# Reading a minibinder interface, substitution by substitution

Our target is a protein from the Agaricales, the gilled mushrooms, that contains a 3-beta hydroxysteroid dehydrogenase/isomerase domain. The sequence we use may be just one domain of it. The site is a largely hydrophobic surface formed by several strands and the helices and loops beside them.

The target sequence: MPSTKDIYLVIGGSGFVGRHIVQQLLDRGDTVSVLDIVQRYHDVPFYSADISDQEQVASALRRSGATCIIHTASPPAGLSDPALYWKVNVDGTKAVIAAAVECAVKKLVFTSSAGVVFAGSDLIDVDERLPPPERPMDAYNESKAKAEEAVIAANGKNGLLTVALRPAGIFGHVAFIHEDSSLH

The starting binder, 64 residues long: MKAKYNYIDFSLTPKIVDGKPRTEVIITTDKGEVLRKLIKPNEIYGFDKVIEYVLDSGVFEPVD

This is the structural model for those sequences.
């Protein structure tokens, strides 16, 4: 038997990764809406929110009726702004979890990232465009790891089921990971 | 009760199959189960397959 149909809220759904997820859900015939700081697409309901504000997230969850959150929001990797990564990834994810519990959301999928992963052939296409700023990947990775900790700790508590999705290994597309959704 | 997996690892590996570029998506659960899929190259397409797996495969089946 197919499971009960979920209602999806894609947090970070205006971002590159988030938009692809929204389109996949639409192509499946699912009910989907977007939470982001800026609206870039107009084919689904949109809720503007700062994810570090639990009340704003909870408002979007109530208005959308979401039963499953797909949390893709993150500032882009490579910024020299550790405080932004902490606020969005750590505080934001904790606020999303708290709002999900408050609204009795059933499922949370978190896009965790251990960092930018380069495939050998993809590096040929983009390697000269990625100068390394000082330790920006460490702040990004650390904030994502802390957010993942919170997600895993929430699994099975207060009626919420959670799972983290981790890129693993050396191979991947820089644009795929680097353009992970953002809250701008 | 909690979801069956705390995390799912995934990776994307470029391949050539019958002279055409493909991406191999490898999904590994935190219990060591492995799923491999070949897809057409897309910067996000492999991540979409991971999302599809999570939504459709019973990942949220509760366990004690």
């Amino acid at each position: 038997m197919p499971s009960t149909k979920d209602i999806y809220l894609v947090i970070g759904g205006s971002g590159f990764v988030g938009r692809h997820i929204v389109q996949q859900l639409l192509d499946r015939g699912d009910t989907v809406s977007v939470l982001d700081i800026v609206q870039r697409y107009h084919d689904v309901p949109f809720y503007s929110a700062d994810i570090s504000d639990q009340e704003q997230v909870a408002s979007a969850l109530r208005r959308s009726g979401a039963t499953c959150i797909i949390h893709t929001a993150s500032p882009p990797a490579g910024l020299s702004d550790p405080a932004l990564y902490w606020k969005v990834n750590v505080d934001g994810t904790k606020a999303v979890i708290a709002a999900a519990v408050e609204c009795a959301v059933k499922k949370l999928v978190f896009t965790s990232s251990a960092g930018v992963v380069f495939a050998g052939s993809d590096l040929i296409d983009v390697d000269e465009r990625l100068p390394p700023p000082e330790r920006p990947m460490d702040a990004y990775n650390e904030s994502k790891a802390k957010a993942e900790e919170a997600v895993i700790a929430a699994n099975g508590k207060n009626g919420l089921l959670t799972v983290a999705l981790r890129p693993a290994g050396i191979f991947g597309h820089v644009a795929f990971i680097h353009e992970d959704s953002s809250l701008h | 009760m909690k979801a069956k997996y705390n995390y799912i690892d995934f990776s994307l590996t470029p391949k050539i199959v019958d002279g055409k570029p493909r991406t191999e998506v490898i999904i590994t659960t935190d219990k060591g189960e492995v799923l491999r899929k070949l897809i057409k190259p897309n910067e996000i397409y492999g991540f979409d397959k991971v999302i599809e797996y999570v939504l459709d495969s019973g990942v949220f089946e509760p366990v004690d």

All the structures and binding effects here are a prediction model's presumably reasonable estimates, and none has been measured.

At the outset, the binder's first strand pairs with the target's backbone from A164 to A168. Its helix lays I44, F47 and I51 against target residues including F16, V17 and I21, and its F60 sits near target V109 and V163. At each step, a script makes one or more substitutions in the best design so far, and we compare the two.

## Step 1: N to P at position 6

We begin with N to P at position 6, and predicted affinity increases. In the loop before the binder's first strand, asparagine touches target I152 and hydrogen-bonds to N155. Proline gives up both but keeps the backbone hydrogen bond with target A164. Contacts along the binder's helix also rearrange. Proline restricts the backbone, so it may hold the entrance to the strand in a useful shape. We carry P6 forward.

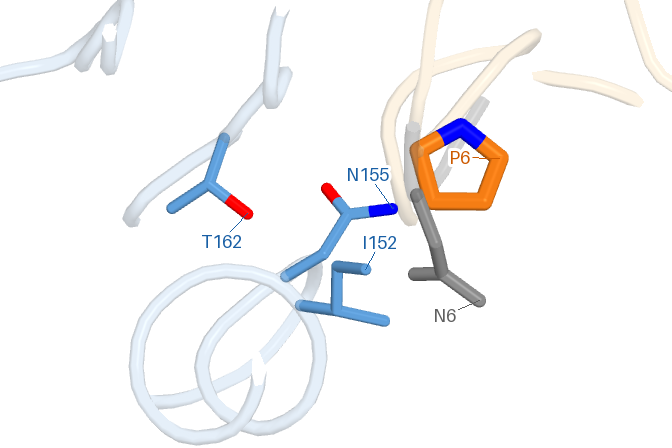
N to P at position 6 near target I152, N155 and T162, with the old side chain gray, the new one orange and target residues blue. Only one of the repeated predictions is pictured each time, with dashes for its possible hydrogen bonds; the text counts only contacts that most of the models share.

## Step 2: I to T at position 8, L to S at 12, I to Y at 44, L to P at 55

Together, I to T at position 8, L to S at 12, I to Y at 44 and L to P at 55 decrease predicted affinity sharply. The variant has no reliable bound arrangement to inspect. Beforehand, binder I8 rests on target L165, I44 on F16 and H20, and L55 on Y8 and R28, while L12 has no lasting contact. Lost hydrophobic surface or a helix disrupted by proline could be responsible, but we cannot separate the causes.

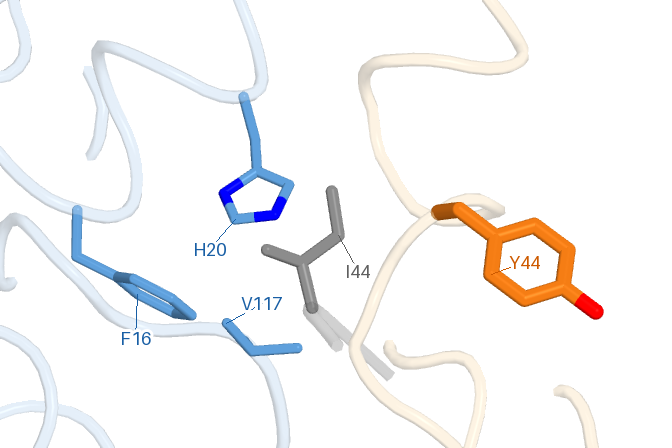
I to Y at position 44 near target F16, H20 and V117, with the variant laid onto the earlier design's pose.

## Step 3: D to N at position 9

With D to N at position 9, predicted affinity is essentially unchanged. The binder's aspartate forms a salt bridge with target R166, whereas neutral asparagine only grazes it. The charge pair apparently adds little, perhaps because water competes for it. D9 stays.

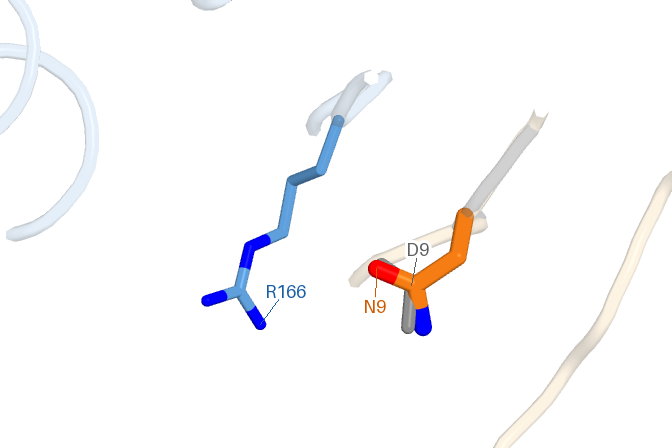
D to N at position 9 beside target R166.

## Step 4: Y to K at position 45

A large decrease in predicted affinity follows Y to K at position 45. This helix tyrosine only brushes target F118, and lysine finds no stable partner. Yet the binder shifts on the target, and its Y7 loses contact with target A164, as does its E43 with H20. The tyrosine may support the binder's own structure, since its slight direct contact hardly explains the effect.

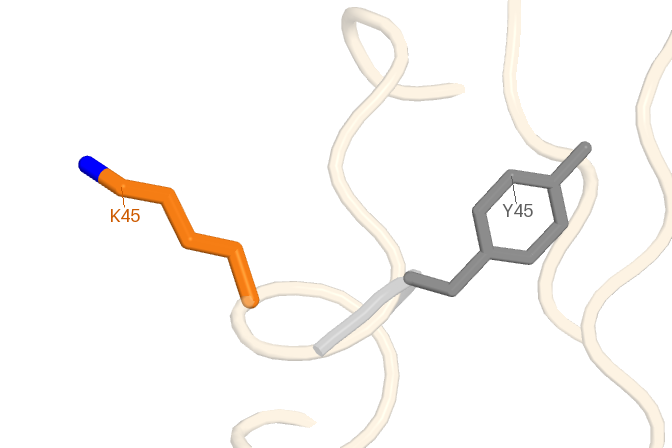
Y to K at position 45, with the old binder laid onto the new pose and no target residue close enough to draw.

## Step 5: E to P at position 43

Next comes E to P at position 43, which increases predicted affinity. Glutamate touches and hydrogen-bonds to target H20, and proline keeps only the touch. We are at the start of the binder's helix, where proline often fits well, so a steadier first turn may outweigh the lost bond. This becomes the best design so far.

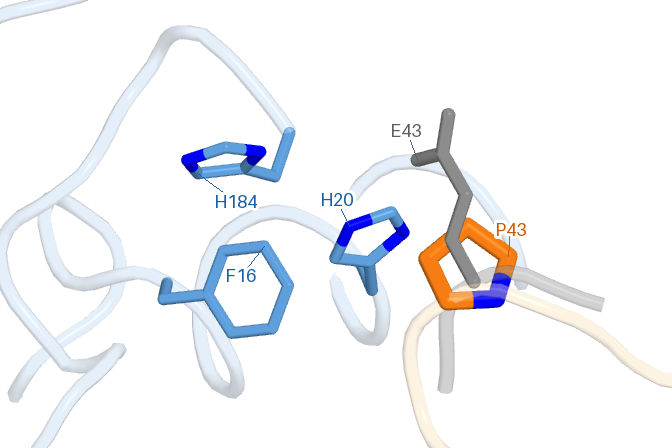
E to P at position 43 near target F16, H20 and H184.

## Step 6: R to K at position 36, G to A at 46, D to L at 48, L to I at 55

Predicted affinity increases when we combine R to K at position 36, G to A at 46, D to L at 48 and L to I at 55. Binder positions 36 and 46 have no lasting target contact before or after, though alanine generally favors a helix more than glycine does. I55 keeps leucine's contacts with target Y8 and R28. L48 retains a backbone hydrogen bond to target Q24 and now nestles against H20, I21 and Q24, a surface that plausibly suits a nonpolar side chain.

Elsewhere, binder L12 gains a backbone hydrogen bond with target G169, while P43 leaves H20. No single substitution can take the credit, and we carry all four forward.

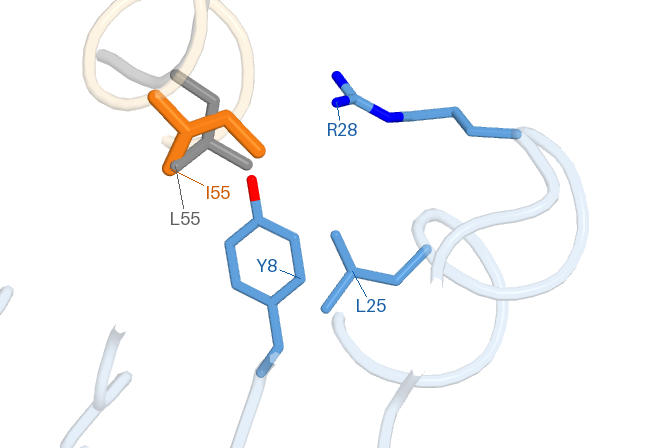
L to I at position 55 among target Y8, L25 and R28.

## Step 7: T to R at position 28

T to R at position 28 leaves predicted affinity about where it was. Neither side chain, on the binder's second strand, engages the target consistently. Binder S11 and L12 lose contacts with target G169 and I170, at no evident cost. We keep the threonine.

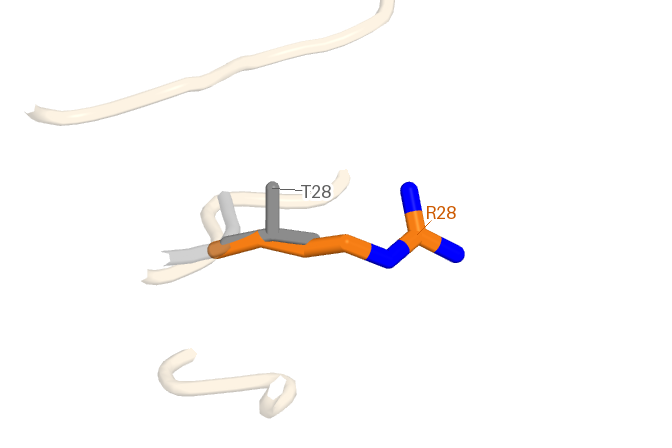
T to R at position 28, with no target residue close enough to draw.

## Step 8: K to I at position 37

For K to I at position 37, predicted affinity decreases steeply. This position on the binder's third strand has no lasting target contact with either residue. Binder I8 and V54 lose touch with target V163, while Y7 gains A164 and V54 gains L165. These small rearrangements do not explain the decrease; an effect on the binder's fold is one possibility.

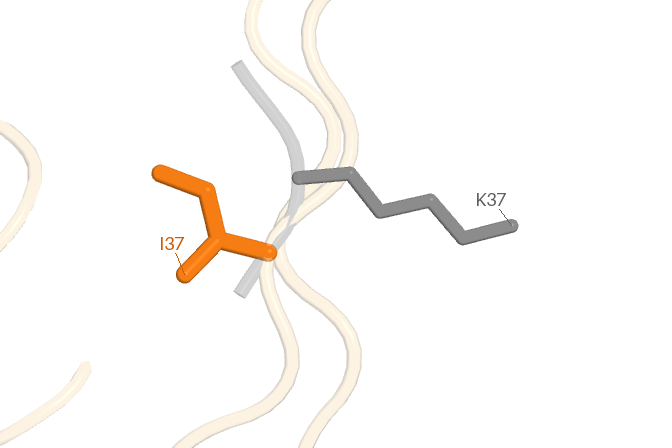
K to I at position 37, with no target residue close enough to draw.

## Step 9: I to P at position 8

Substituting I to P at position 8 greatly decreases predicted affinity. Binder I8 lies against target V163 and L165, and its backbone bonds with A164 and R166. Proline preserves the side-chain contacts but loses the bond with A164. It has no amide hydrogen to donate, so it probably breaks the strand pairing here.

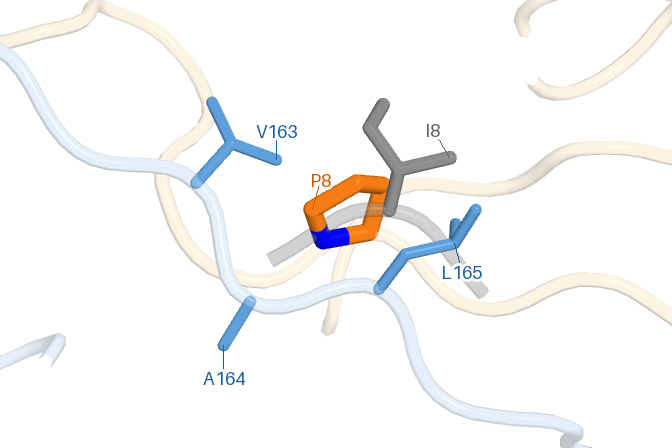
I to P at position 8 against target V163, A164 and L165.

## Step 10: I to V at position 8, F to Y at 10, I to V at 44, F to Y at 47

Now take I to V at position 8, F to Y at 10, I to V at 44 and F to Y at 47: predicted affinity hardly moves. Binder V8 and Y10 reproduce the earlier contacts along the target's strand. The smaller V44 keeps target H20 and F118 but loses F16 and V17, and Y47 trades target T111 for A114. These conservative substitutions seem tolerated as a group, although gains and losses could cancel. We adopt none.

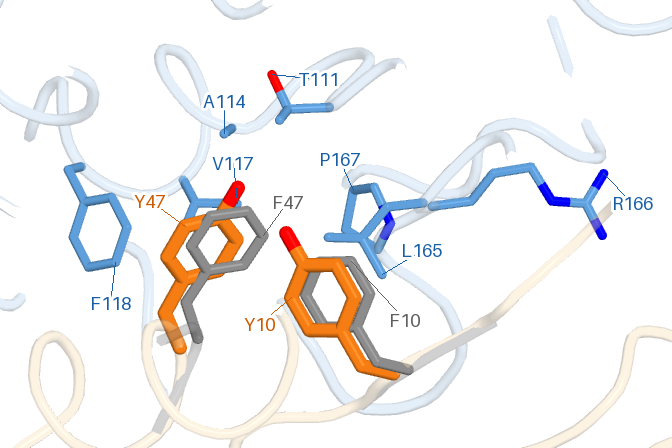
F to Y at positions 10 and 47, with target T111, A114, V117, F118 and L165 to P167.

## Step 11: L to F at position 12, I to T at 51, E to Y at 52, F to D at 60

The combination of L to F at position 12, I to T at 51, E to Y at 52 and F to D at 60 brings a severe decrease in predicted affinity. The model can no longer place the binder with confidence. Beforehand, binder L12 pairs with the target's backbone, I51 contacts target I21 and L165, and E52 only skims Q24 and R28. Binder F60 fills a patch spanning target K107 to V109 and L161 to V163. A small charged residue seems ill suited to that mostly nonpolar patch, but this step cannot isolate it.

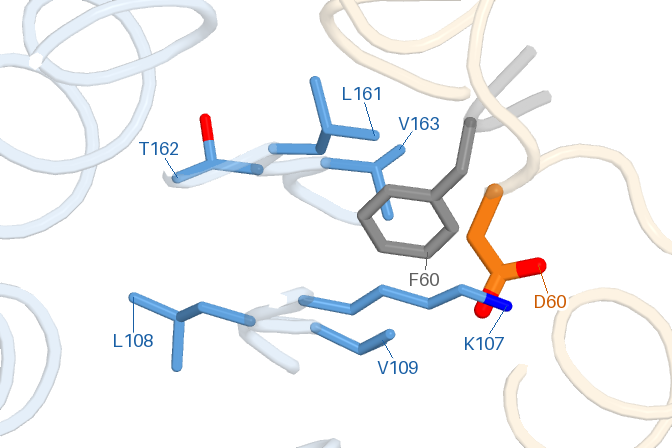
F to D at position 60 beside target K107 to V109 and L161 to V163.

## Step 12: I to M at position 8

Predicted affinity decreases with I to M at position 8. Methionine keeps the backbone bonds and the contact with target L165, but loses V163; binder F47 also leaves L165. Since valine keeps both side-chain contacts in step 10, a compact, beta-branched hydrophobic residue probably fits this strand better than a long, flexible one.

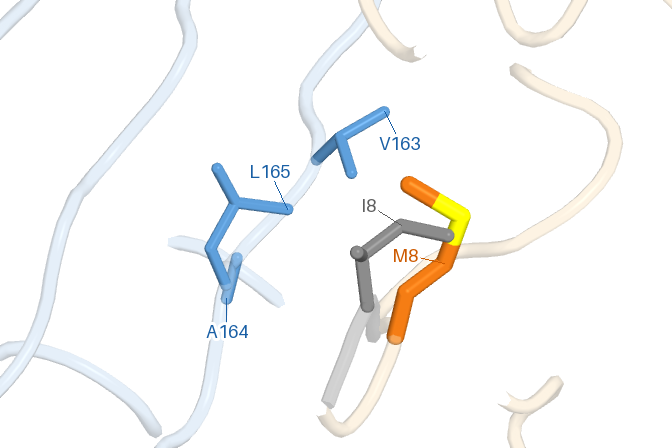
I to M at position 8 against target V163, A164 and L165.

## Step 13: I to Y at position 44

On its own, I to Y at position 44 decreases predicted affinity. The binder's isoleucine sits among target F16, V17, H20 and F118, and tyrosine keeps only F16 and F118. A new salt bridge from binder E52 to target R28 does not make up for it. Valine also sheds contacts here in step 10, without an overall penalty, so the ring's bulk may be the problem.

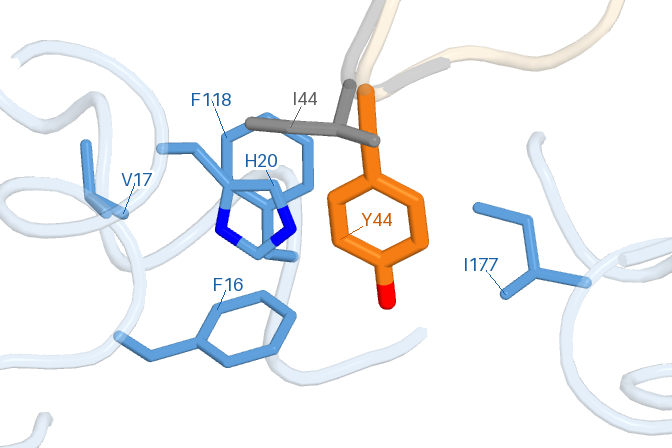
I to Y at position 44 among target F16, V17, H20, F118 and I177.

## Step 14: Y to R at position 7, P to E at 21, T to R at 28, P to E at 43

When we make Y to R at position 7, P to E at 21, T to R at 28 and P to E at 43, predicted affinity decreases substantially. Binder Y7 lies across target E148, I152 and R166. Arginine forms a salt bridge with E148, but loses I152 and brings its positive charge close to R166. Binder positions 21 and 28 remain without stable target contacts, and position 43 swaps target V174 for F118.

The arginine at 28 is neutral alone, and the glutamate at 43 undoes step 5. Charge repulsion and the lost prolines are all plausible contributors.

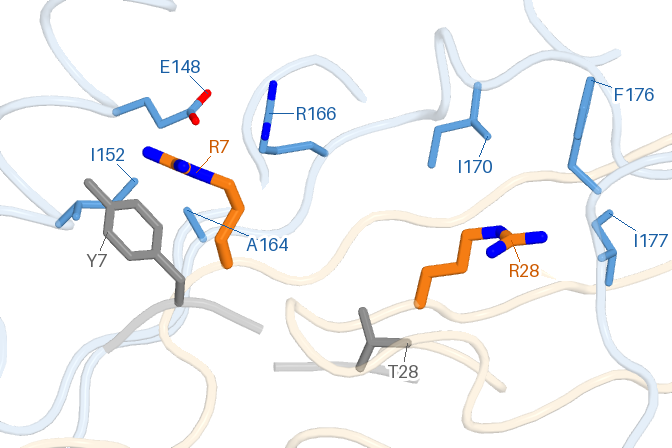
Y to R at position 7 and T to R at 28, with target residues including E148, I152 and R166.

## Step 15: L to Y at position 12

After L to Y at position 12, predicted affinity decreases. The binder's leucine touches target I170, and its backbone bonds with G169 and F171. Tyrosine instead contacts V116 and F171, without those bonds, and neighboring binder D9 and S11 lose contacts too. The larger ring may displace this part of the strand, though step 7 shows that some loosening here is tolerated.

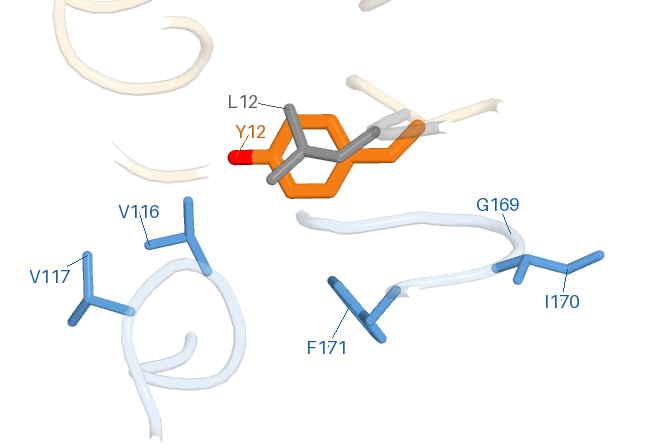
L to Y at position 12 near target V116, V117, G169, I170 and F171.

## Step 16: P to G at position 14

P to G at position 14 makes no appreciable difference to predicted affinity. The binder's proline leans on target F171, whereas glycine forms a backbone hydrogen bond with it. One interaction may simply offset the other, and P14 stays.

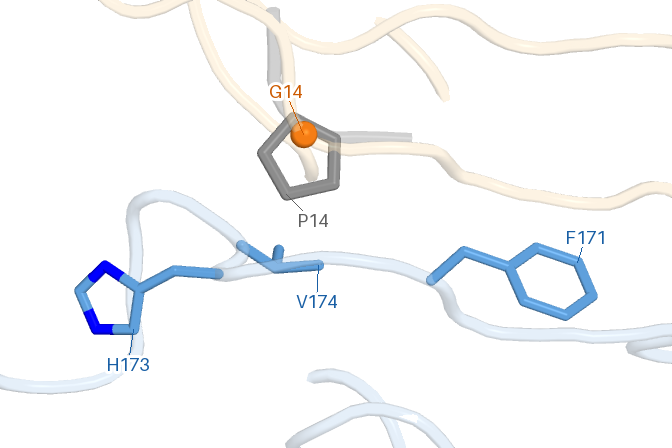
P to G at position 14 near target F171, H173 and V174.

## The resulting design

The best design overall comes from step 6. It carries P6, K36, P43, A46, L48 and I55. Its modelled interface is confident, and its predicted affinity is far higher than at the start.

Its sequence: MKAKYPYIDFSLTPKIVDGKPRTEVIITTDKGEVLKKLIKPNPIYAFLKVIEYVIDSGVFEPVD

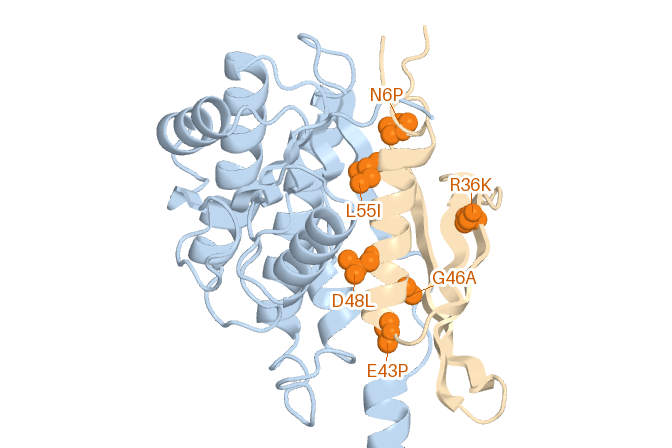
The whole final complex, with the target pale blue, the binder pale orange and side chains that differ from the start as orange spheres.

## What this target wants from a binder

The predictions favor a binder strand that pairs with the target from A164 to F171. They prefer a beta-branched hydrophobic residue at binder position 8 and leucine over tyrosine at 12, with aromatic rings at 7 and 10 in the best design. The charge at 9 appears dispensable.

Beside that strand, the favored helix presents a nonpolar face: a modest aliphatic residue at 44, an aromatic at 47, and aliphatics at 48, 51, 54 and 55. F60 covers the patch around target V109 and V163. Several of these positions change only in groups, or not at all, so their individual importance is less certain.

Proline is favored at binder positions 6 and 43, where a strand and a helix begin. The predictions argue against proline or methionine at 8, tyrosine at 12 or 44, and combinations that make the hydrophobic face more polar. They also favor retaining binder K37 and Y45, which seem to matter despite having little or no contact with the target.